# Side-chain changes in a minibinder against a Chloroflexota recombinase

The binder covered a patch of helix, loops and a little strand on a recombinase family protein from a Chloroflexota bacterium. This surface mixed hydrophobic side chains with charged ones.

The target sequence, possibly one domain of the protein: MQHAAIYVKEAAGYPEGENTQEHQTRECESYCNVHGLRITARYYDSAGCRQEFQQMMEDATKDAPPFDTIVVWKLRNFSWSLEETILCRDRLRANGVTLISTKESSAPR

The starting design, a helical minibinder of 80 residues: QDAYAILRALFMLVGSDMSLSDMLAILDIMEDFIEDEDPALAREIREIRETATSAEEARRMVRRLANRFRAEIEERRRRQ

Predicted complex (target, then binder):
């Protein structure tokens, strides 16, 4: 059984669109349900905050992570920097943790 | 601004000795990153992901895309 963390980032000051915390949570939960992933951790950051992101990366890179998959709706919710996203993905993968975006993914890796 | 980040990542792939699997994963990230802002570029990146059968072939395809995209960015700047 694969175990997942959900990471959700509050959209800064905008009450419209699909990038709300509620929408992100629903999309990530639906993805996990459809793909048989058990949600074992949830990380939520307010706009302008990265404390939960940092905690998630610490949890994911220790010897026995509580999950093997991190699920976000869009990779921009994970990080606004393409370069940071690539570096974090490499760190996660080196520790057996897969980063997945529900918006665009052909298969779990 | 995202255009330059994508261009940098494309040339990073060209100059790397990554496996095909790693290259496809990074292309997937890039596709997701740019899809809303440049859907045509996202489709070109997806085509590379779906058709490349070796790391050498992927690097060749990425190089062609990177060179063309760099030329497009430079042309846009001259017109402004």
């Amino acid at each position: 059984m694969q175990h997942a963390a959900i990471y959700v980032k509050e959209a800064a000051g905008y009450p419209e669109g699909e990038n709300t915390q509620e929408h992100q949570t629903r999309e990530c939960e639906s993805y996990c349900n459809v793909h048989g992933l058990r949600i074992t951790a949830r990380y939520y950051d307010s706009a302008g905050c990265r404390q939960e992101f940092q905690q998630m990366m610490e949890d994911a890179t220790k010897d026995a992570p509580p999950f093997d998959t991190i699920v976000v709706w869009k990779l921009r919710n994970f990080s606004w920097s393409l370069e940071e996203t690539i570096l974090c993905r490499d760190r996660l993968r080196a520790n057996g943790v897969t980063l997945i975006s529900t918006k665009e993914s052909s298969a779990p890796r | 601004q995202d255009a330059y980040a994508i261009l940098r990542a494309l040339f990073m792939l060209v100059g790397s000795d990554m496996s095909l699997s790693d290259m496809l994963a990074i292309l997937d990230i890039m596709e997701d990153f740019i899809e809303d802002e440049d859907p045509a570029l996202a489709r070109e990146i997806r085509e590379i992901r779906e058709t490349a059968t070796s790391a050498e072939e992927a690097r060749r395809m990425v190089r062609r895309l990177a060179n063309r995209f760099r030329a497009e960015i430079e042309e846009r700047r001259r017109r402004q």

All structures and binding outcomes here came from computation, with nothing measured. Every change was made to the binder, and each trial was compared with the working design, the best one up to that point.

## Trial 1: A to P at position 9, F to W at position 33

Binder A9 grazed target L82 and I86. Binder F33 lay against target L75, R76, W80, S81 and L82, and its backbone hydrogen-bonded to R76. The modelled interaction became much weaker, with no reliable pose. Proline may have disrupted the first helix, or tryptophan may have crowded the site.

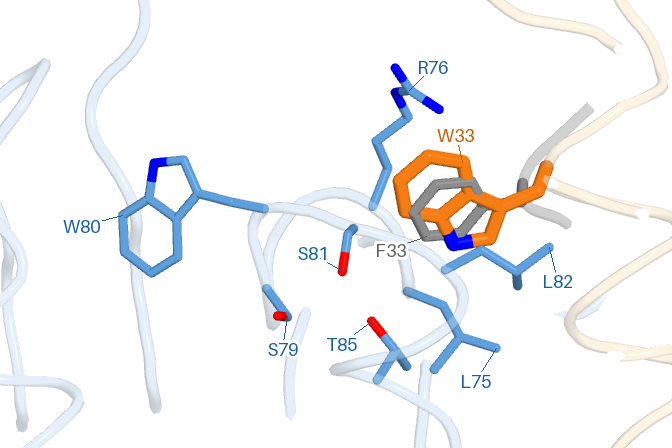
F to W at position 33 near target L75, R76, W80 and L82, with the old side chain gray, the new one orange and target residues blue. The close-ups each come from a single predicted structure, whose polar contacts are dashed; the description keeps to bonds found in a majority of the models.

## Trial 2: N to D at position 67

Binder N67, in the fourth helix, had no lasting target contact. The model found binding about as likely as before. Aspartate stayed off the interface too, which probably explained the tolerance, although binder D32 lost a hydrogen bond to the target L75 backbone.

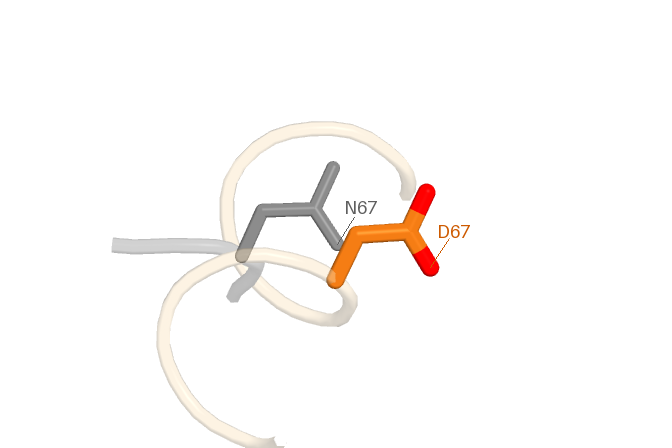
N to D at position 67, with no target residue close enough to draw.

## Trial 3: A to S at position 25, I to V at position 34, E to D at position 37

Binder A25 brushed target R89, I34 made no regular contact, and E37 formed a salt bridge with target R76. The modelled interaction hardly changed. D37 kept that bridge and S25 hydrogen-bonded to R89, while binder D22 lost its bridge to R89, so gain and loss may have cancelled.

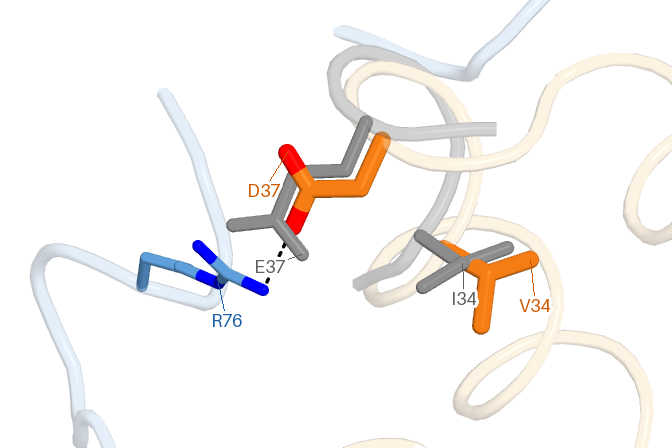
E to D at position 37 and I to V at position 34, with target R76.

## Trial 4: S to D at position 21, F to V at position 33

Binder S21 lay off the interface, whereas F33 nestled between target L75 and L82. By the model, this variant was far less likely to bind, and its placement was uncertain. Valine probably could not fill the ring's space, though the added charge may also have mattered.

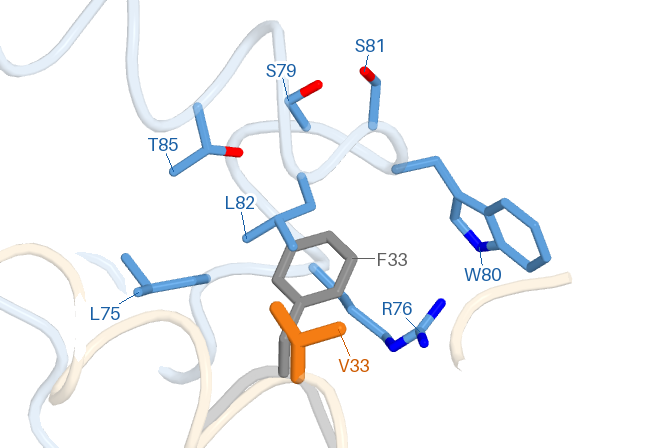
F to V at position 33, laid onto the earlier pose near target L75, R76, W80 and L82.

## Trial 5: I to L at position 6, D to V at position 22, R to E at position 49

Binder I6 touched target L82, D22 bridged to target R89 and R93, and R49 had no consistent partner. The modelled interaction weakened sharply, leaving no trustworthy pose. Valine cannot pair with arginines, a plausible cause that could not be separated from the other changes.

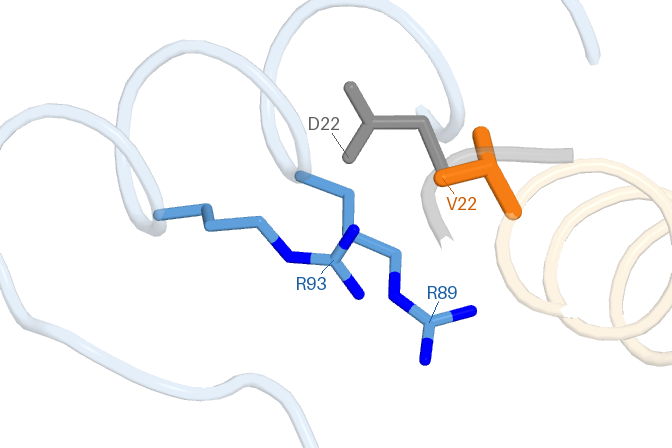
D to V at position 22, with target R89 and R93.

## Trial 6: A to K at position 5

The methyl group of binder A5 rested on target L82. This single change made binding much less likely, by the model, and no dependable pose emerged. A long, charged side chain probably fitted badly so close to the leucine.

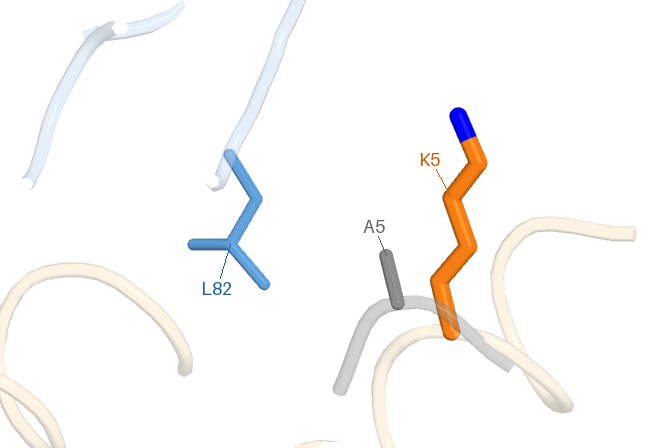
A to K at position 5, beside target L82.

## Trial 7: D to N at position 2, A to S at position 5

Binder D2 paired with target R76, and A5 touched target L82. The modelled interaction held roughly steady. N2 only skimmed target W80, and binder D36 replaced E37 as a partner for R76. S5 still met L82, suggesting that a small polar side chain could fit there.

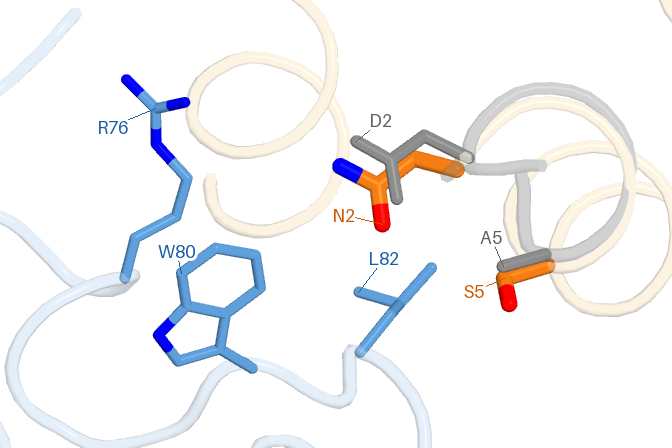
A to S at position 5 and D to N at position 2, with target R76, W80 and L82.

## Trial 8: E to D at position 37

Binder E37 formed a salt bridge with target R76. Shortening it left the design about equally likely to bind, by the model. D37 kept the bridge, so either acid seemed adequate, although binder D22 again lost its pairing with target R89.

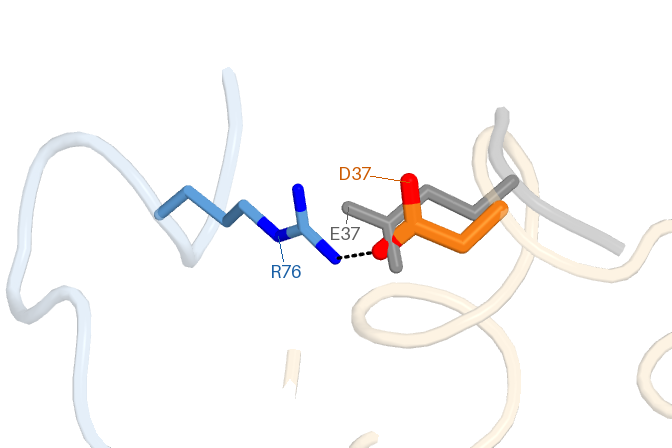
E to D at position 37, facing target R76.

## Trial 9: I to M at position 6, M to F at position 30, F to M at position 33

Binder I6, M30 and F33 all pressed against target L82. The modelled interaction was far weaker, and the binder could not be placed with confidence. All three replacements were hydrophobic, which suggested that shape mattered as well as oiliness.

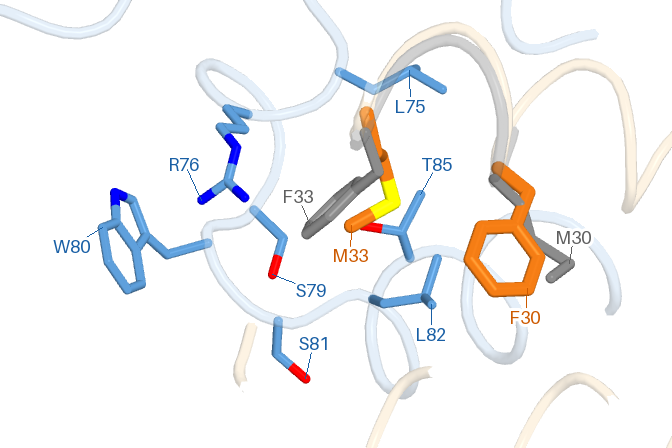
F to M at position 33 and M to F at position 30, laid onto the earlier pose near target L75, W80 and L82.

## Trial 10: D to E at position 32, F to M at position 33, D to E at position 36

Binder D32 touched target L75 and hydrogen-bonded to its backbone, F33 sat between L75 and L82, and D36 paired with target K74. The model rated binding less likely and gave no convincing pose. Both acids kept their charge, making loss of the ring the leading suspect.

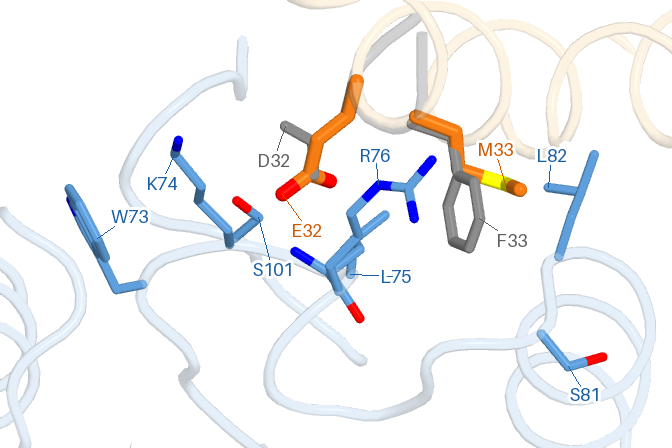
F to M at position 33 and D to E at position 32, laid onto the earlier pose near target K74, L75, R76 and L82.

## Trial 11: A to E at position 25, I to W at position 26, E to A at position 37

Binder A25 lightly touched target R89, I26 leaned on target I86, and E37 bridged to target R76. A large weakening of the modelled interaction followed, with no credible pose. Added bulk against the target helix, the missing acid at 37, or both could have been responsible.

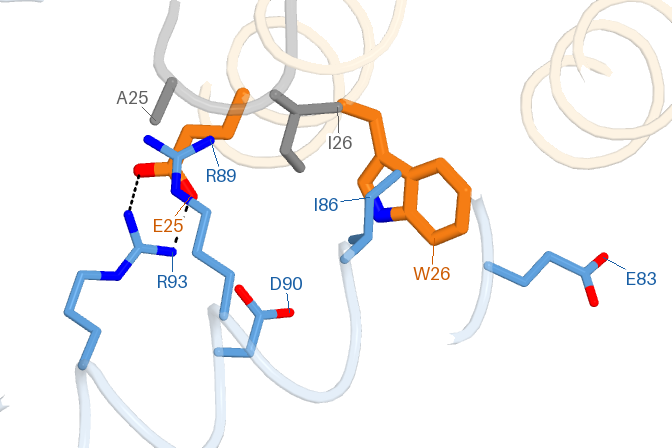
A to E at position 25 and I to W at position 26, with target E83, I86, R89, D90 and R93.

## Trial 12: D to E at position 22, A to S at position 25, M to I at position 30

Binder D22 paired with target R89 and R93, A25 grazed R89, and M30 touched target L82. The modelled interaction grew stronger, and this became the working design.

E22 bridged to R93 but approached the like-charged target D90. S25 made a backbone hydrogen bond with R89, and I30 took over the L82 contact while binder I6 lost its own. These mixed contacts did not reveal which change helped.

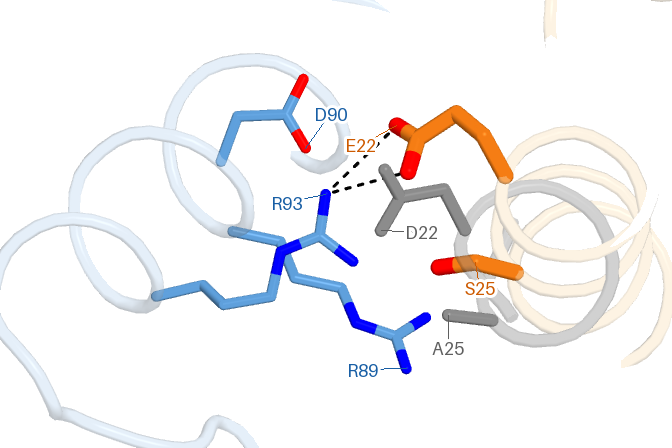
D to E at position 22 and A to S at position 25, with target R89, D90 and R93.

## Trial 13: I to E at position 29

Binder I29 lay against target L75, I86 and R89. With glutamate there, the design was far less likely to bind, by the model, and had no reliable pose. Burying a charge between leucine and isoleucine probably cost more than the nearby arginine could repay.

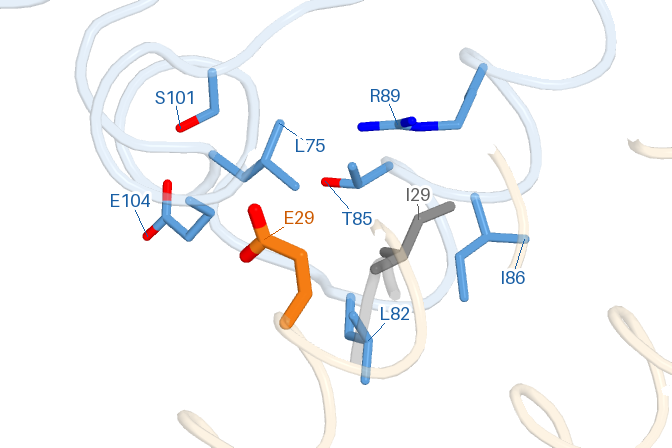
I to E at position 29, among target L75, L82, I86 and R89.

## Trial 14: A to H at position 5

Binder A5 now only brushed target L82 and E83. The modelled interaction got weaker. H5 made little contact with L82, and binder I29 lost touch with target R89. Together with the lysine and serine trials, this suggested limited room at position 5.

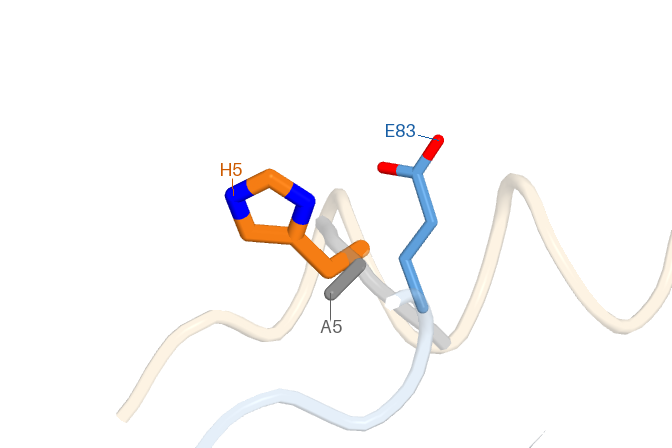
A to H at position 5, near target E83.

## Trial 15: D to E at position 32

In the working design, binder D32 touched target L75 and hydrogen-bonded to target S101. Binding became more likely, by the model, and the change was kept. E32 retained both contacts and added a hydrogen bond to the L75 backbone, probably through its longer reach. In trial 10, the accompanying changes may have masked this benefit.

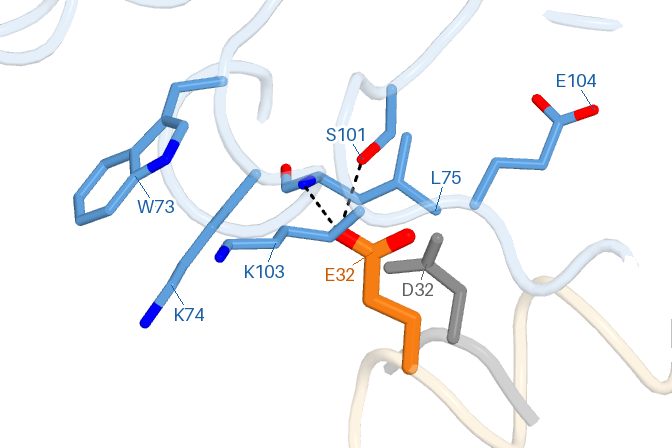
D to E at position 32, with target K74, L75, S101 and K103.

## Trial 16: Q to F at position 1, E to G at position 22

Binder Q1 touched target L82 and hydrogen-bonded to the backbones of W80 and L82, while E22 now paired with both target R89 and R93. The modelled interaction became much weaker.

F1 merely skimmed target R76, and G22 had no lasting contact. Binder S25 lost its bond to R89, though I26 gained contact with target I86. Polar anchors had gone from both ends of the interface, and either loss could have contributed.

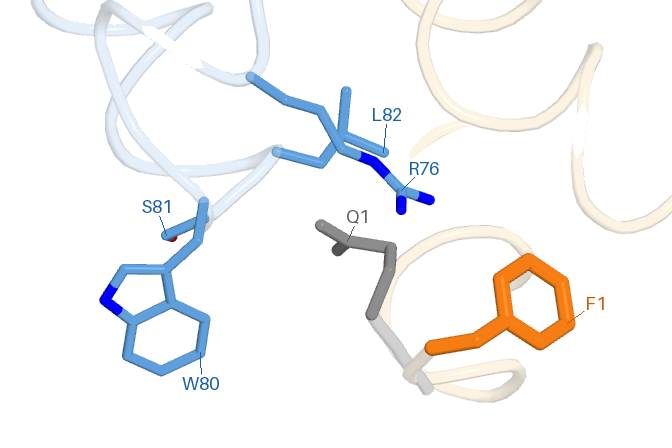
Q to F at position 1, with target R76, W80, S81 and L82.

## Trial 17: A to G at position 9, I to L at position 29, E to A at position 32

Binder A9 grazed target L82, I29 touched target L75 and I86, and E32 hydrogen-bonded to L75 and S101. By the model, binding was much less likely.

The pose shifted. G9 lost contact, L29 additionally reached target T85 and R89, and A32 rested on target E104. Binder E22 lost both salt bridges, and D36 replaced D28 near the like-charged E104. The extra packing apparently could not offset the lost polar contacts.

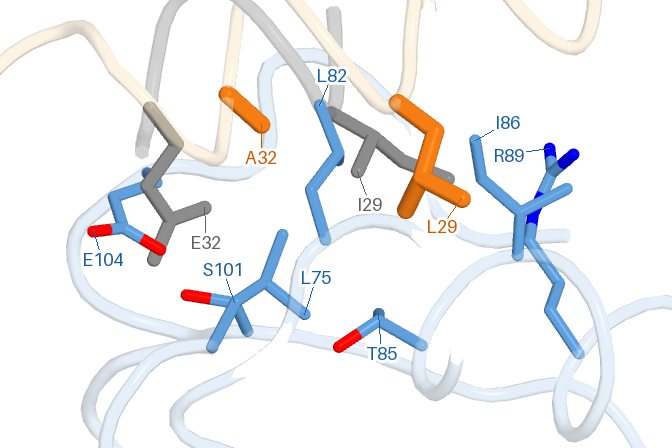
I to L at position 29 and E to A at position 32, with target L75, I86, R89, S101 and E104.

## Trial 18: A to V at position 9, E to D at position 37

Binder A9 made only light contact with target L82, and E37 paired with target R76. The modelled interaction strengthened, and both changes entered the working design. V9 packed against target L82 and I86, while D37 kept the bridge. Since aspartate alone had been neutral in trial 8, valine filling a hydrophobic gap was the likelier cause.

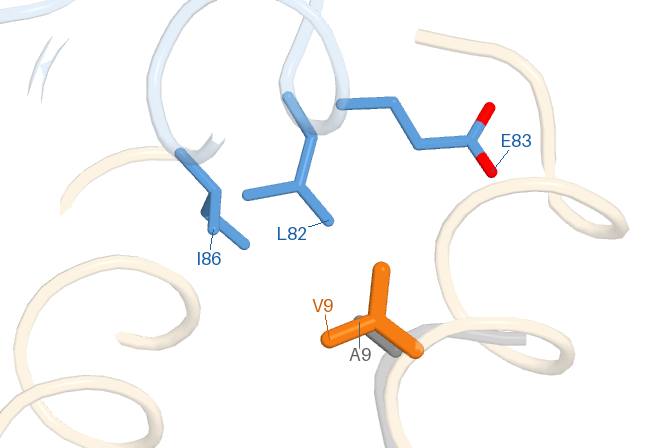
A to V at position 9, with target L82, E83 and I86.

## Trial 19: E to D at position 32, D to Y at position 36

Binder E32 touched target L75 and K103 and hydrogen-bonded to S101 and the L75 backbone. Binder D36 barely reached target K74. This pair left the design less likely to bind, by the model.

D32 lost the backbone bond and the K103 contact, while Y36 lay against target Y14 and P15. The shorter acid plausibly undid the gain of trial 15, though tyrosine's effect was not isolated.

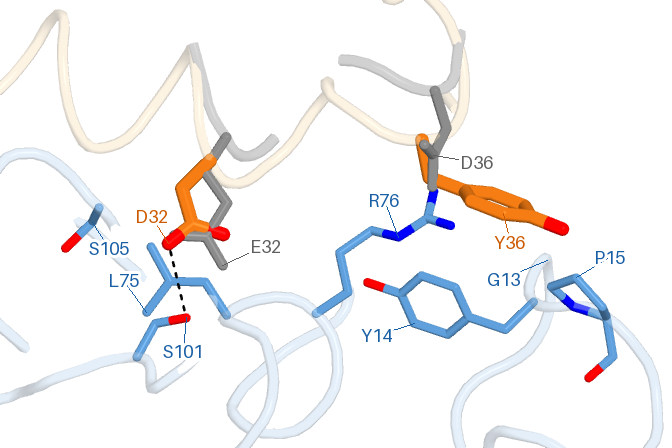
E to D at position 32 and D to Y at position 36, with target Y14, P15, L75 and S101.

## The final design

The best design came from trial 18 and also carried the changes from trials 12 and 15. Its modelled interaction was much stronger than that of the starting design, and its interface was predicted with confidence.

Its sequence: QDAYAILRVLFMLVGSDMSLSEMLSILDIIEEFIEDDDPALAREIREIRETATSAEEARRMVRRLANRFRAEIEERRRRQ

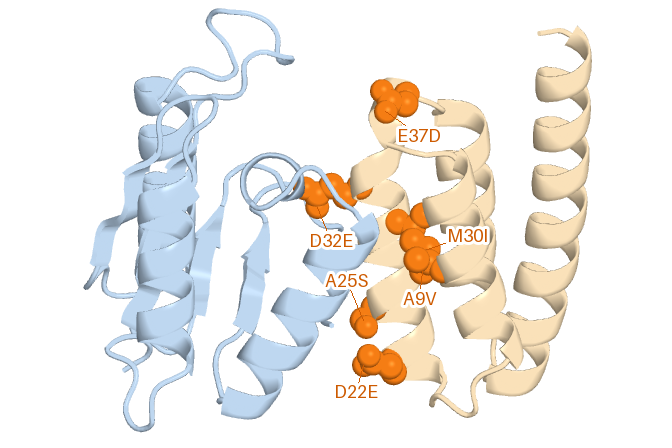
The final complex, with the target pale blue, the binder pale orange and side chains that differ from the start as orange spheres.

## What this target wants from a binder

The predictions favored close hydrophobic packing on target L75, L82 and I86, supplied by binder V9, I29, I30 and F33. Phenylalanine appeared best suited to position 33: every variant replacing it had a weaker modelled interaction, although each carried other changes too.

Around this core, the predictions favored polar partners. The clearest case was glutamate at binder position 32, reaching target S101 and the L75 backbone. An acid at 22 paired with target R89 and R93, and either acid served at 37 opposite R76. In the final model, binder S25 also bonded to target R89, Q1 to the W80 backbone, and R8 paired with E83.

The clearest things to avoid, by the model, were a negative charge at position 29 and a large side chain at position 5. Proline or glycine at 9, tryptophan at 26 and removal of the acid at 22 or 32 were also disfavored, though only as parts of combined changes.